Mutational analysis of a minibinder for ferrous iron transport protein A

The surface covered by this 63-residue minibinder centres on a strand near the N terminus of ferrous iron transport protein A from Cyanobacteriota and extends to nearby loops and helices. In the starting model, the binder's third strand pairs with the target strand through backbone hydrogen bonds, while its first helix lies against the side chains. All structures and changes in binding described here are computed, not measured.

Target sequence: MFNRFTVAGAALQVLNVGDRGTIARFTETDSQILSHLQSLGLTQGKTIAVTQRHPNFMIRTEDGHLTLPPLLVSAIYVRLVGPQSDLEERNSRQNLER

Starting binder sequence: SVYDAGLSKKDVEEIKDLIYSVFGRDVIILRARREGRFFDLYLLDKNTGELIEVEVERLDEPN

In silico complex, binder last:
């Protein structure tokens, strides 16, 4: 049976490789950072997947791959995509081939 | 405190287990804010010292 709780959202920086999220809001108010995010196509409603955390944070979108500097990563808050059991299994086994 | 948001000790332990299962992080819940069946959490990762924002939903809460 399910845990009595499920993760609804999280800061992008906490997601592991293979996790997916939909951008729900930004945690940053600096207009230059927000403009930079928009120029990269990182807007509310965009679905992203984390493809690498080290040495640089990389994501995949429908438009391709992006490397994000830490300031941009810290500015993004996502709603998680997928059932919690998939995320838990993936995290415990790390970067899994499907 | 987290108890001010209506989370019991059992709730706190279940949330910590959830965070570990989903993100692989051992955390302390520093603060919680309730909005209906959702809880906005500020977490401390015990291993890295990172401050983490996560929102959880209580699935078994009656209306």
């Amino acid at each position: 049976m399910f845990n009595r709780f499920t993760v609804a959202g999280a800061a992008l920086q906490v997601l592991n490789v293979g996790d997916r999220g939909t951008i729900a809001r930004f945690t940053e108010t600096d207009s230059q950072i927000l403009s930079h995010l928009q120029s990269l196509g990182l807007t509310q409603g965009k679905t992203i997947a984390v493809t690498q955390r080290h040495p640089n944070f990389m994501i995949r979108t429908e438009d391709g791959h992006l490397t994000l500097p830490p300031l941009l990563v810290s500015a993004i808050y996502v709603r998680l995509v997928g059932p919690q059991s998939d995320l838990e299994e993936r995290n415990s086994r790390q970067n899994l081939e499907r | 405190s987290v108890y001010d948001a209506g989370l019991s000790k059992k709730d706190v332990e279940e949330i910590k287990d959830l965070i570990y299962s989903v993100f692989g992080r051992d955390v302390i819940i520093l603060r919680a804010r309730r909005e209906g069946r959702f809880f906005d959490l500020y977490l401390l990762d015990k291993n890295t010292g990172e401050l983490i924002e996560v929102e959880v939903e209580r699935l078994d809460e009656p209306n």

Each mutant alters one binder residue in the best design so far, the incumbent, and is compared with it. Only improvements are carried forward.

The first mutation, p.Glu14Asp, shortens a first-helix residue that forms a salt bridge with target Arg4, touches target Phe5 and makes a backbone hydrogen bond to target Asn3. With this change, affinity is predicted to stay about the same. Aspartate keeps all these interactions, suggesting that either acid can reach the arginine.

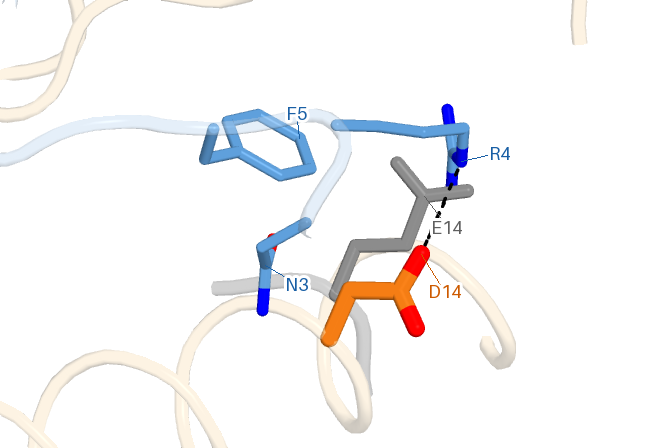
The p.Glu14Asp site with target Asn3, Arg4 and Phe5, showing the old side chain in gray, the new one in orange and target residues in blue. Throughout, dashed lines are the polar contacts of just the one model drawn; the text goes by what most predictions agree on, which may be fewer bonds.

In the binder's C-terminal loop, p.Asp60Gln neutralizes a residue that rests against target Arg4 and pairs with its charge. Relative to the incumbent, the mutation makes the modelled interaction neither stronger nor weaker. Glutamine finds no lasting contact with the target, so this salt bridge appears dispensable.

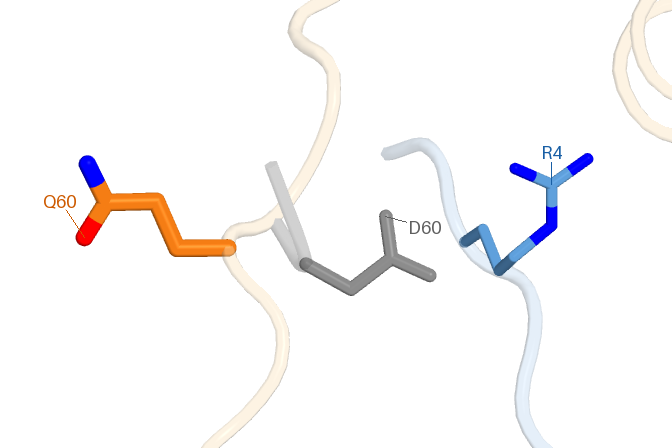
The p.Asp60Gln site with target Arg4.

The p.Ile19Trp mutation enlarges a first-helix residue that only grazes target Val7. It is predicted to be detrimental to binding. Tryptophan reaches target Val7 and Val14, but binder Val22 loses its contact with that same Val7. The bulky indole may displace existing packing instead of filling free space.

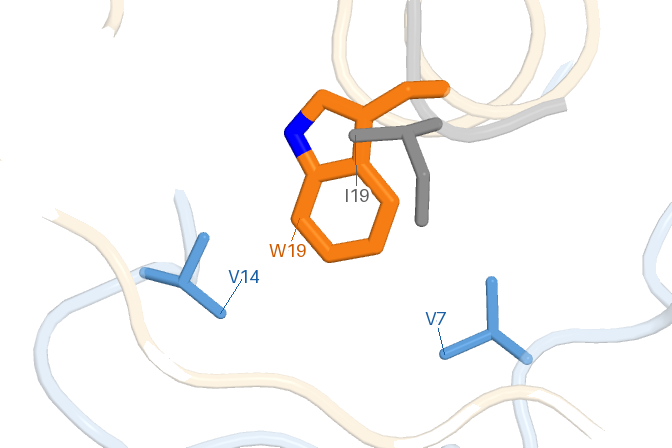
The p.Ile19Trp site with target Val7 and Val14.

One helical turn along, p.Val22Glu introduces a charge where valine lies against target Val7. The mutant is expected to bind about as well as the incumbent. Glutamate preserves the contact, perhaps through its methylene groups while the carboxylate stays solvated.

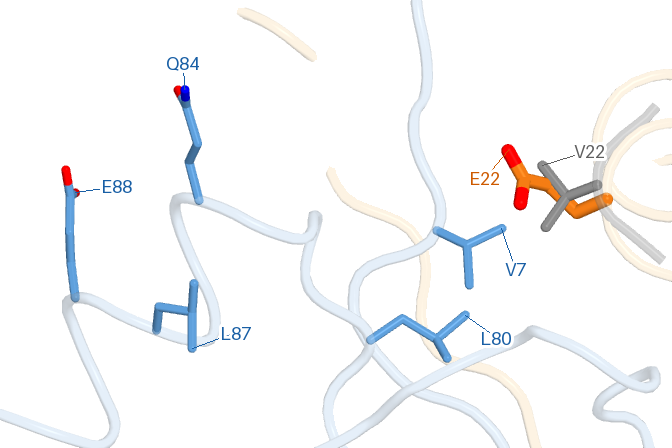
The p.Val22Glu site with target Val7, Leu80, Gln84, Leu87 and Glu88.

The p.Ile15Tyr mutation replaces one of the first-helix side chains around target Phe5. With tyrosine in place, predicted binding is weaker than for the incumbent. Tyrosine still touches the phenylalanine and binder Val56 joins it, but binder Leu7, Asp11 and Phe39 all lose contact with the ring. The larger residue probably distorts the pocket that holds it.

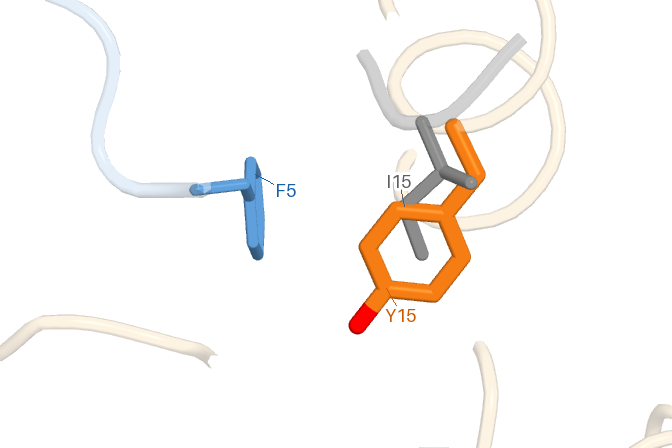
The p.Ile15Tyr site with target Phe5.

Near the start of the helix, p.Lys10Trp replaces a lysine in marginal contact with target Arg4. After this substitution, computed affinity is essentially unchanged. Tryptophan also only brushes the arginine, so the position seems too peripheral for added bulk to matter.

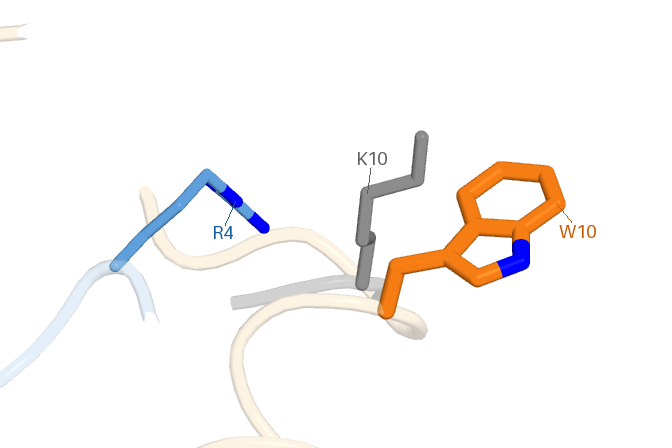
The p.Lys10Trp site with target Arg4.

The p.Leu18Asp mutation puts a short acid in place of a first-helix leucine that spans target Phe5, Thr6 and Val7. It weakens the predicted interaction relative to the incumbent. Aspartate makes only glancing contact with target Asn3 and Phe5, and binder Glu14 no longer lies against that ring, although binder Val56 now meets target Val7. The likely cost is the loss of a nonpolar cover over the target strand, compounded by a charge that is expensive to bury.

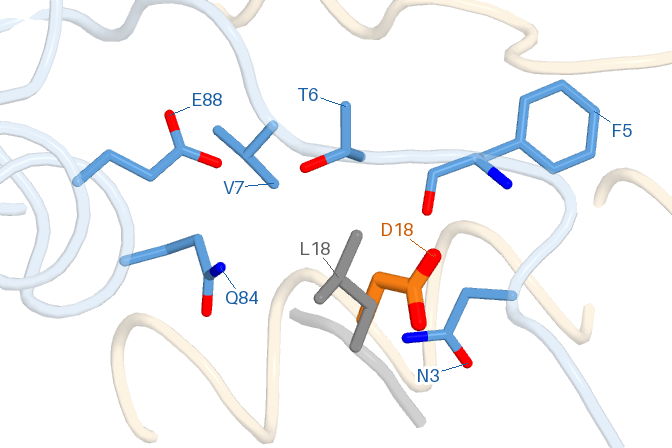
The p.Leu18Asp site with target Asn3, Phe5, Thr6, Val7, Gln84 and Glu88.

Back in the C-terminal loop, p.Asp60Trp exchanges the aspartate paired with target Arg4 for a large aromatic residue. The mutation is predicted to be neutral for binding. Tryptophan and binder Pro62 rest against the arginine, and binder Leu59 touches target Phe5. As with glutamine, losing the salt bridge has no evident net cost, which suggests a tolerant position.

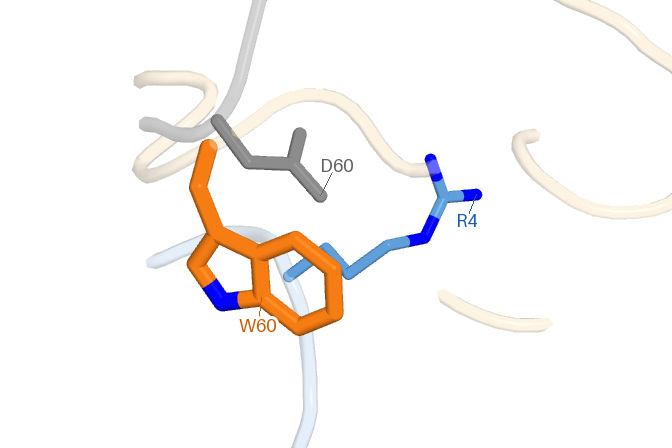
The p.Asp60Trp site with target Arg4.

On the third strand, p.Ile52Leu moves the branch point of a side chain that contacts target Val14. Next to the incumbent, the mutant is predicted to bind better, and it becomes the new incumbent. Leucine touches both target Gln13 and Val14, and binder Glu55 gains contact with target Gly9. Because the two isomers are similarly hydrophobic, a better fit of shape is the likely explanation.

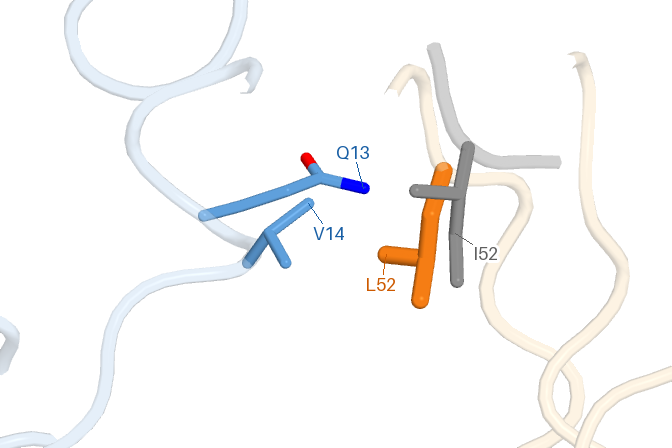
The p.Ile52Leu site with target Gln13 and Val14.

At the end of the first helix, p.Phe23Lys replaces a residue that sits among target Val7, Val14, Leu15 and Leu80 and makes a backbone hydrogen bond to target Asn16. With lysine in place, modelled binding is weaker than for the incumbent. Of these partners lysine keeps only Val14, while adding a salt bridge to target Asp19. Binder Val22 and Glu55 also lose their packing against target Val7 and Ala8, respectively. The ion pair apparently cannot compensate for vacating the hydrophobic patch.

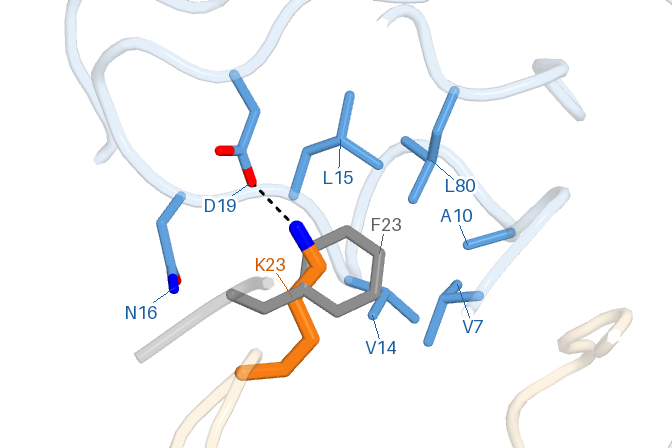
The p.Phe23Lys site with target Val7, Ala10, Val14, Leu15, Asn16, Asp19 and Leu80.

The p.Glu14Asp mutation now recurs in the binder carrying Leu52. Here the glutamate has its earlier contacts with target Asn3, Arg4 and Phe5, plus a hydrogen bond to the arginine's backbone. On shortening it, predicted affinity increases greatly, and the double mutant becomes the incumbent. Aspartate keeps all but that extra hydrogen bond. Elsewhere, binder Ser21 gains a hydrogen bond to target Glu88, binder Gly24 gains a backbone hydrogen bond to target Asn91, and binder Glu53 recovers the salt bridge to target Arg25 seen in the starting design. Binder Glu55 loses its packing against target Gly9. The shorter acid may let the helix settle differently, but the contacts do not explain why this happens only alongside Leu52.

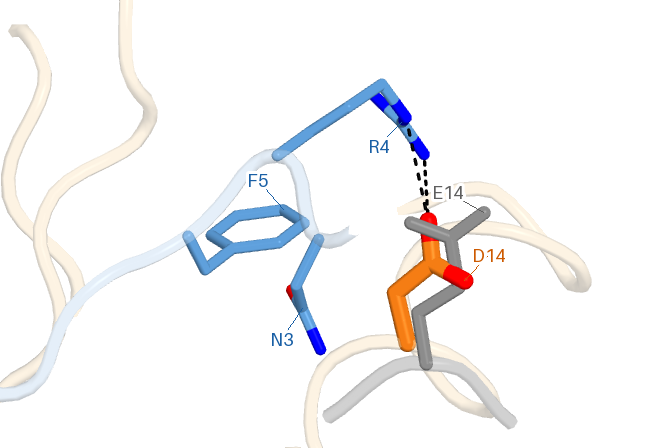
The p.Glu14Asp site with target Asn3, Arg4 and Phe5.

The p.Ser21Ala mutation removes the hydroxyl from a first-helix serine that touches and hydrogen-bonds to target Glu88 and has a backbone hydrogen bond to target Asn91. Relative to the incumbent, it leaves the computed interaction about as strong. Alanine loses only the hydrogen bond to the glutamate, so that bond probably contributes little.

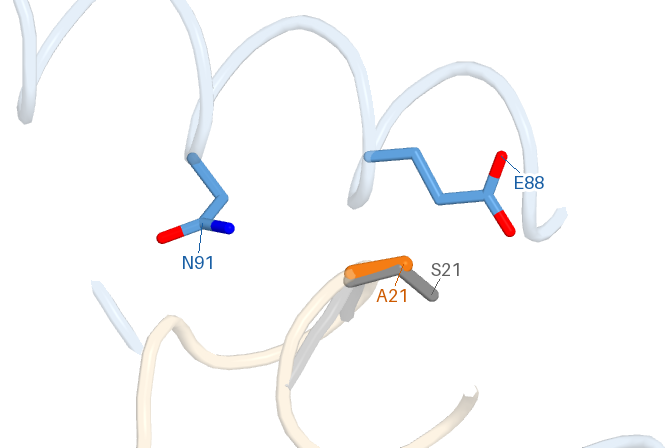
The p.Ser21Ala site with target Glu88 and Asn91.

The p.Glu61Ala mutation trims a C-terminal loop residue that has no persistent contact with the target. It is expected to be neutral for binding. Alanine likewise has no regular partner, consistent with a position outside the interface.

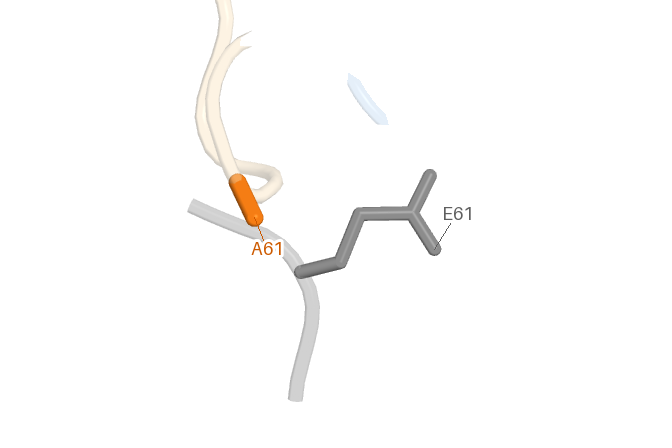
The p.Glu61Ala site, with the old binder laid onto the new pose and no target residue close enough to be drawn.

On the third strand, p.Glu55Met alters a residue that pairs with the backbone of target Ala8 and Gly9, lies against that alanine and makes a backbone hydrogen bond to target Tyr77. The mutant and the incumbent are predicted to bind about equally well. Methionine retains every contact, presumably because most depend on the main chain.

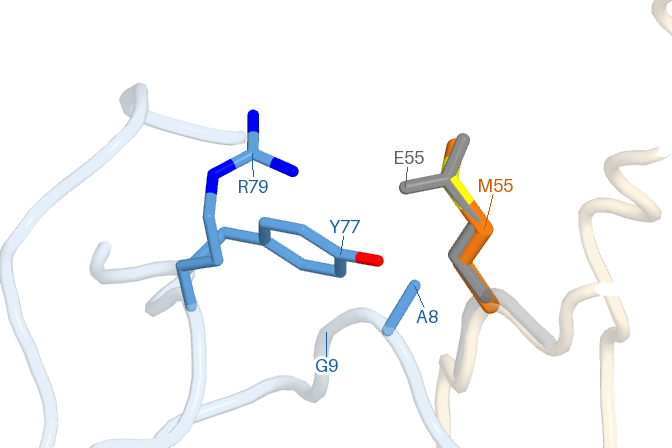
The p.Glu55Met site with target Ala8, Gly9, Tyr77 and Arg79.

The p.Ser21Thr mutation adds a methyl group to the serine that engages target Glu88 and Asn91. With threonine in place, predicted binding is weaker than for the incumbent. Threonine still touches the glutamate but makes neither hydrogen bond. Binder Tyr20 and Gly24 lose their backbone bonds to target Asn91, and binder Glu53 loses its salt bridge to target Arg25. Since alanine is tolerated, the likely problem is the β-branch, which may crowd the site or disturb the end of the helix.

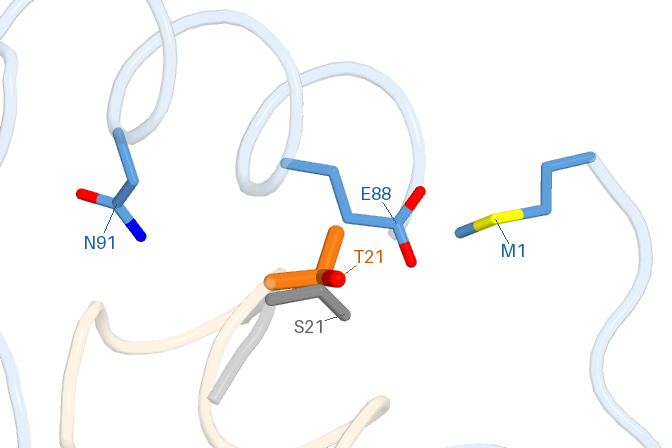
The p.Ser21Thr site with target Met1, Glu88 and Asn91.

The p.Glu57Arg mutation reverses the charge of a third-strand residue whose backbone pairs with that of target Thr6. After this change, predicted affinity falls sharply. Arginine keeps the pairing and adds packing against the threonine, but binder Ser21 parts from target Glu88 and binder Tyr20 loses its backbone bond to target Asn91. The long cationic side chain may disturb how that target helix meets the binder, although the contacts do not fully account for so large an effect.

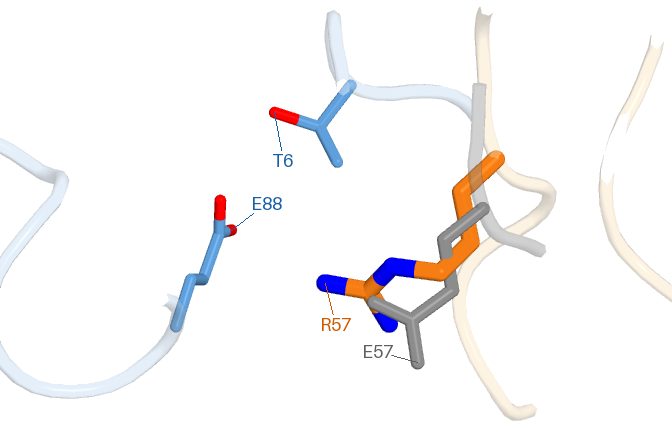
The p.Glu57Arg site with target Thr6 and Glu88.

The best design overall carries p.Glu14Asp and p.Ile52Leu. Its interface is modelled with confidence, and it is predicted to bind far better than the starting design.

Final binder sequence: SVYDAGLSKKDVEDIKDLIYSVFGRDVIILRARREGRFFDLYLLDKNTGELLEVEVERLDEPN

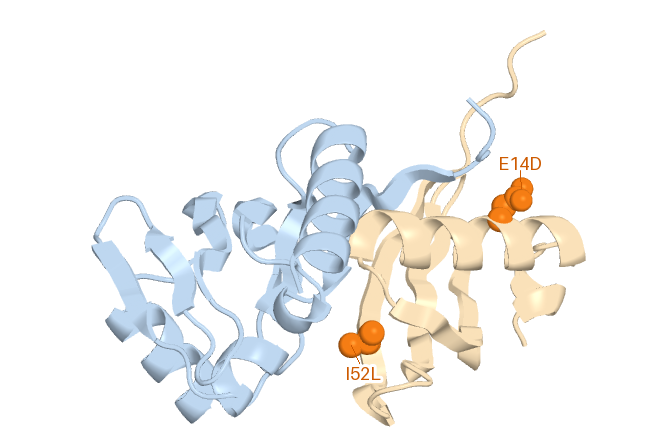
The final complex, with the target in pale blue, the binder in pale orange and the side chains of binder Asp14 and Leu52 as orange spheres.

For this target, the predictions favor a binder that pairs with the N-terminal strand and covers the adjacent nonpolar side chains closely. Binder residues 53, 55, 57 and 59 supply the backbone pairing. Binder Ile15 and Leu18 provide aliphatic packing around target Phe5, binder Phe23 fills the patch formed by target Val7, Val14, Leu15 and Leu80, and leucine at binder position 52 suits target Gln13 and Val14. Alongside that leucine, aspartate is the preferred acid at binder position 14, facing target Arg4. Binder position 21 favors a small residue, serine or alanine, while positions 10, 22, 55, 60 and 61 tolerate the substitutions tried. On the binder, the predictions argue against large aromatics at 15 and 19, charged replacements at 18 and 23, threonine at 21 and arginine at 57.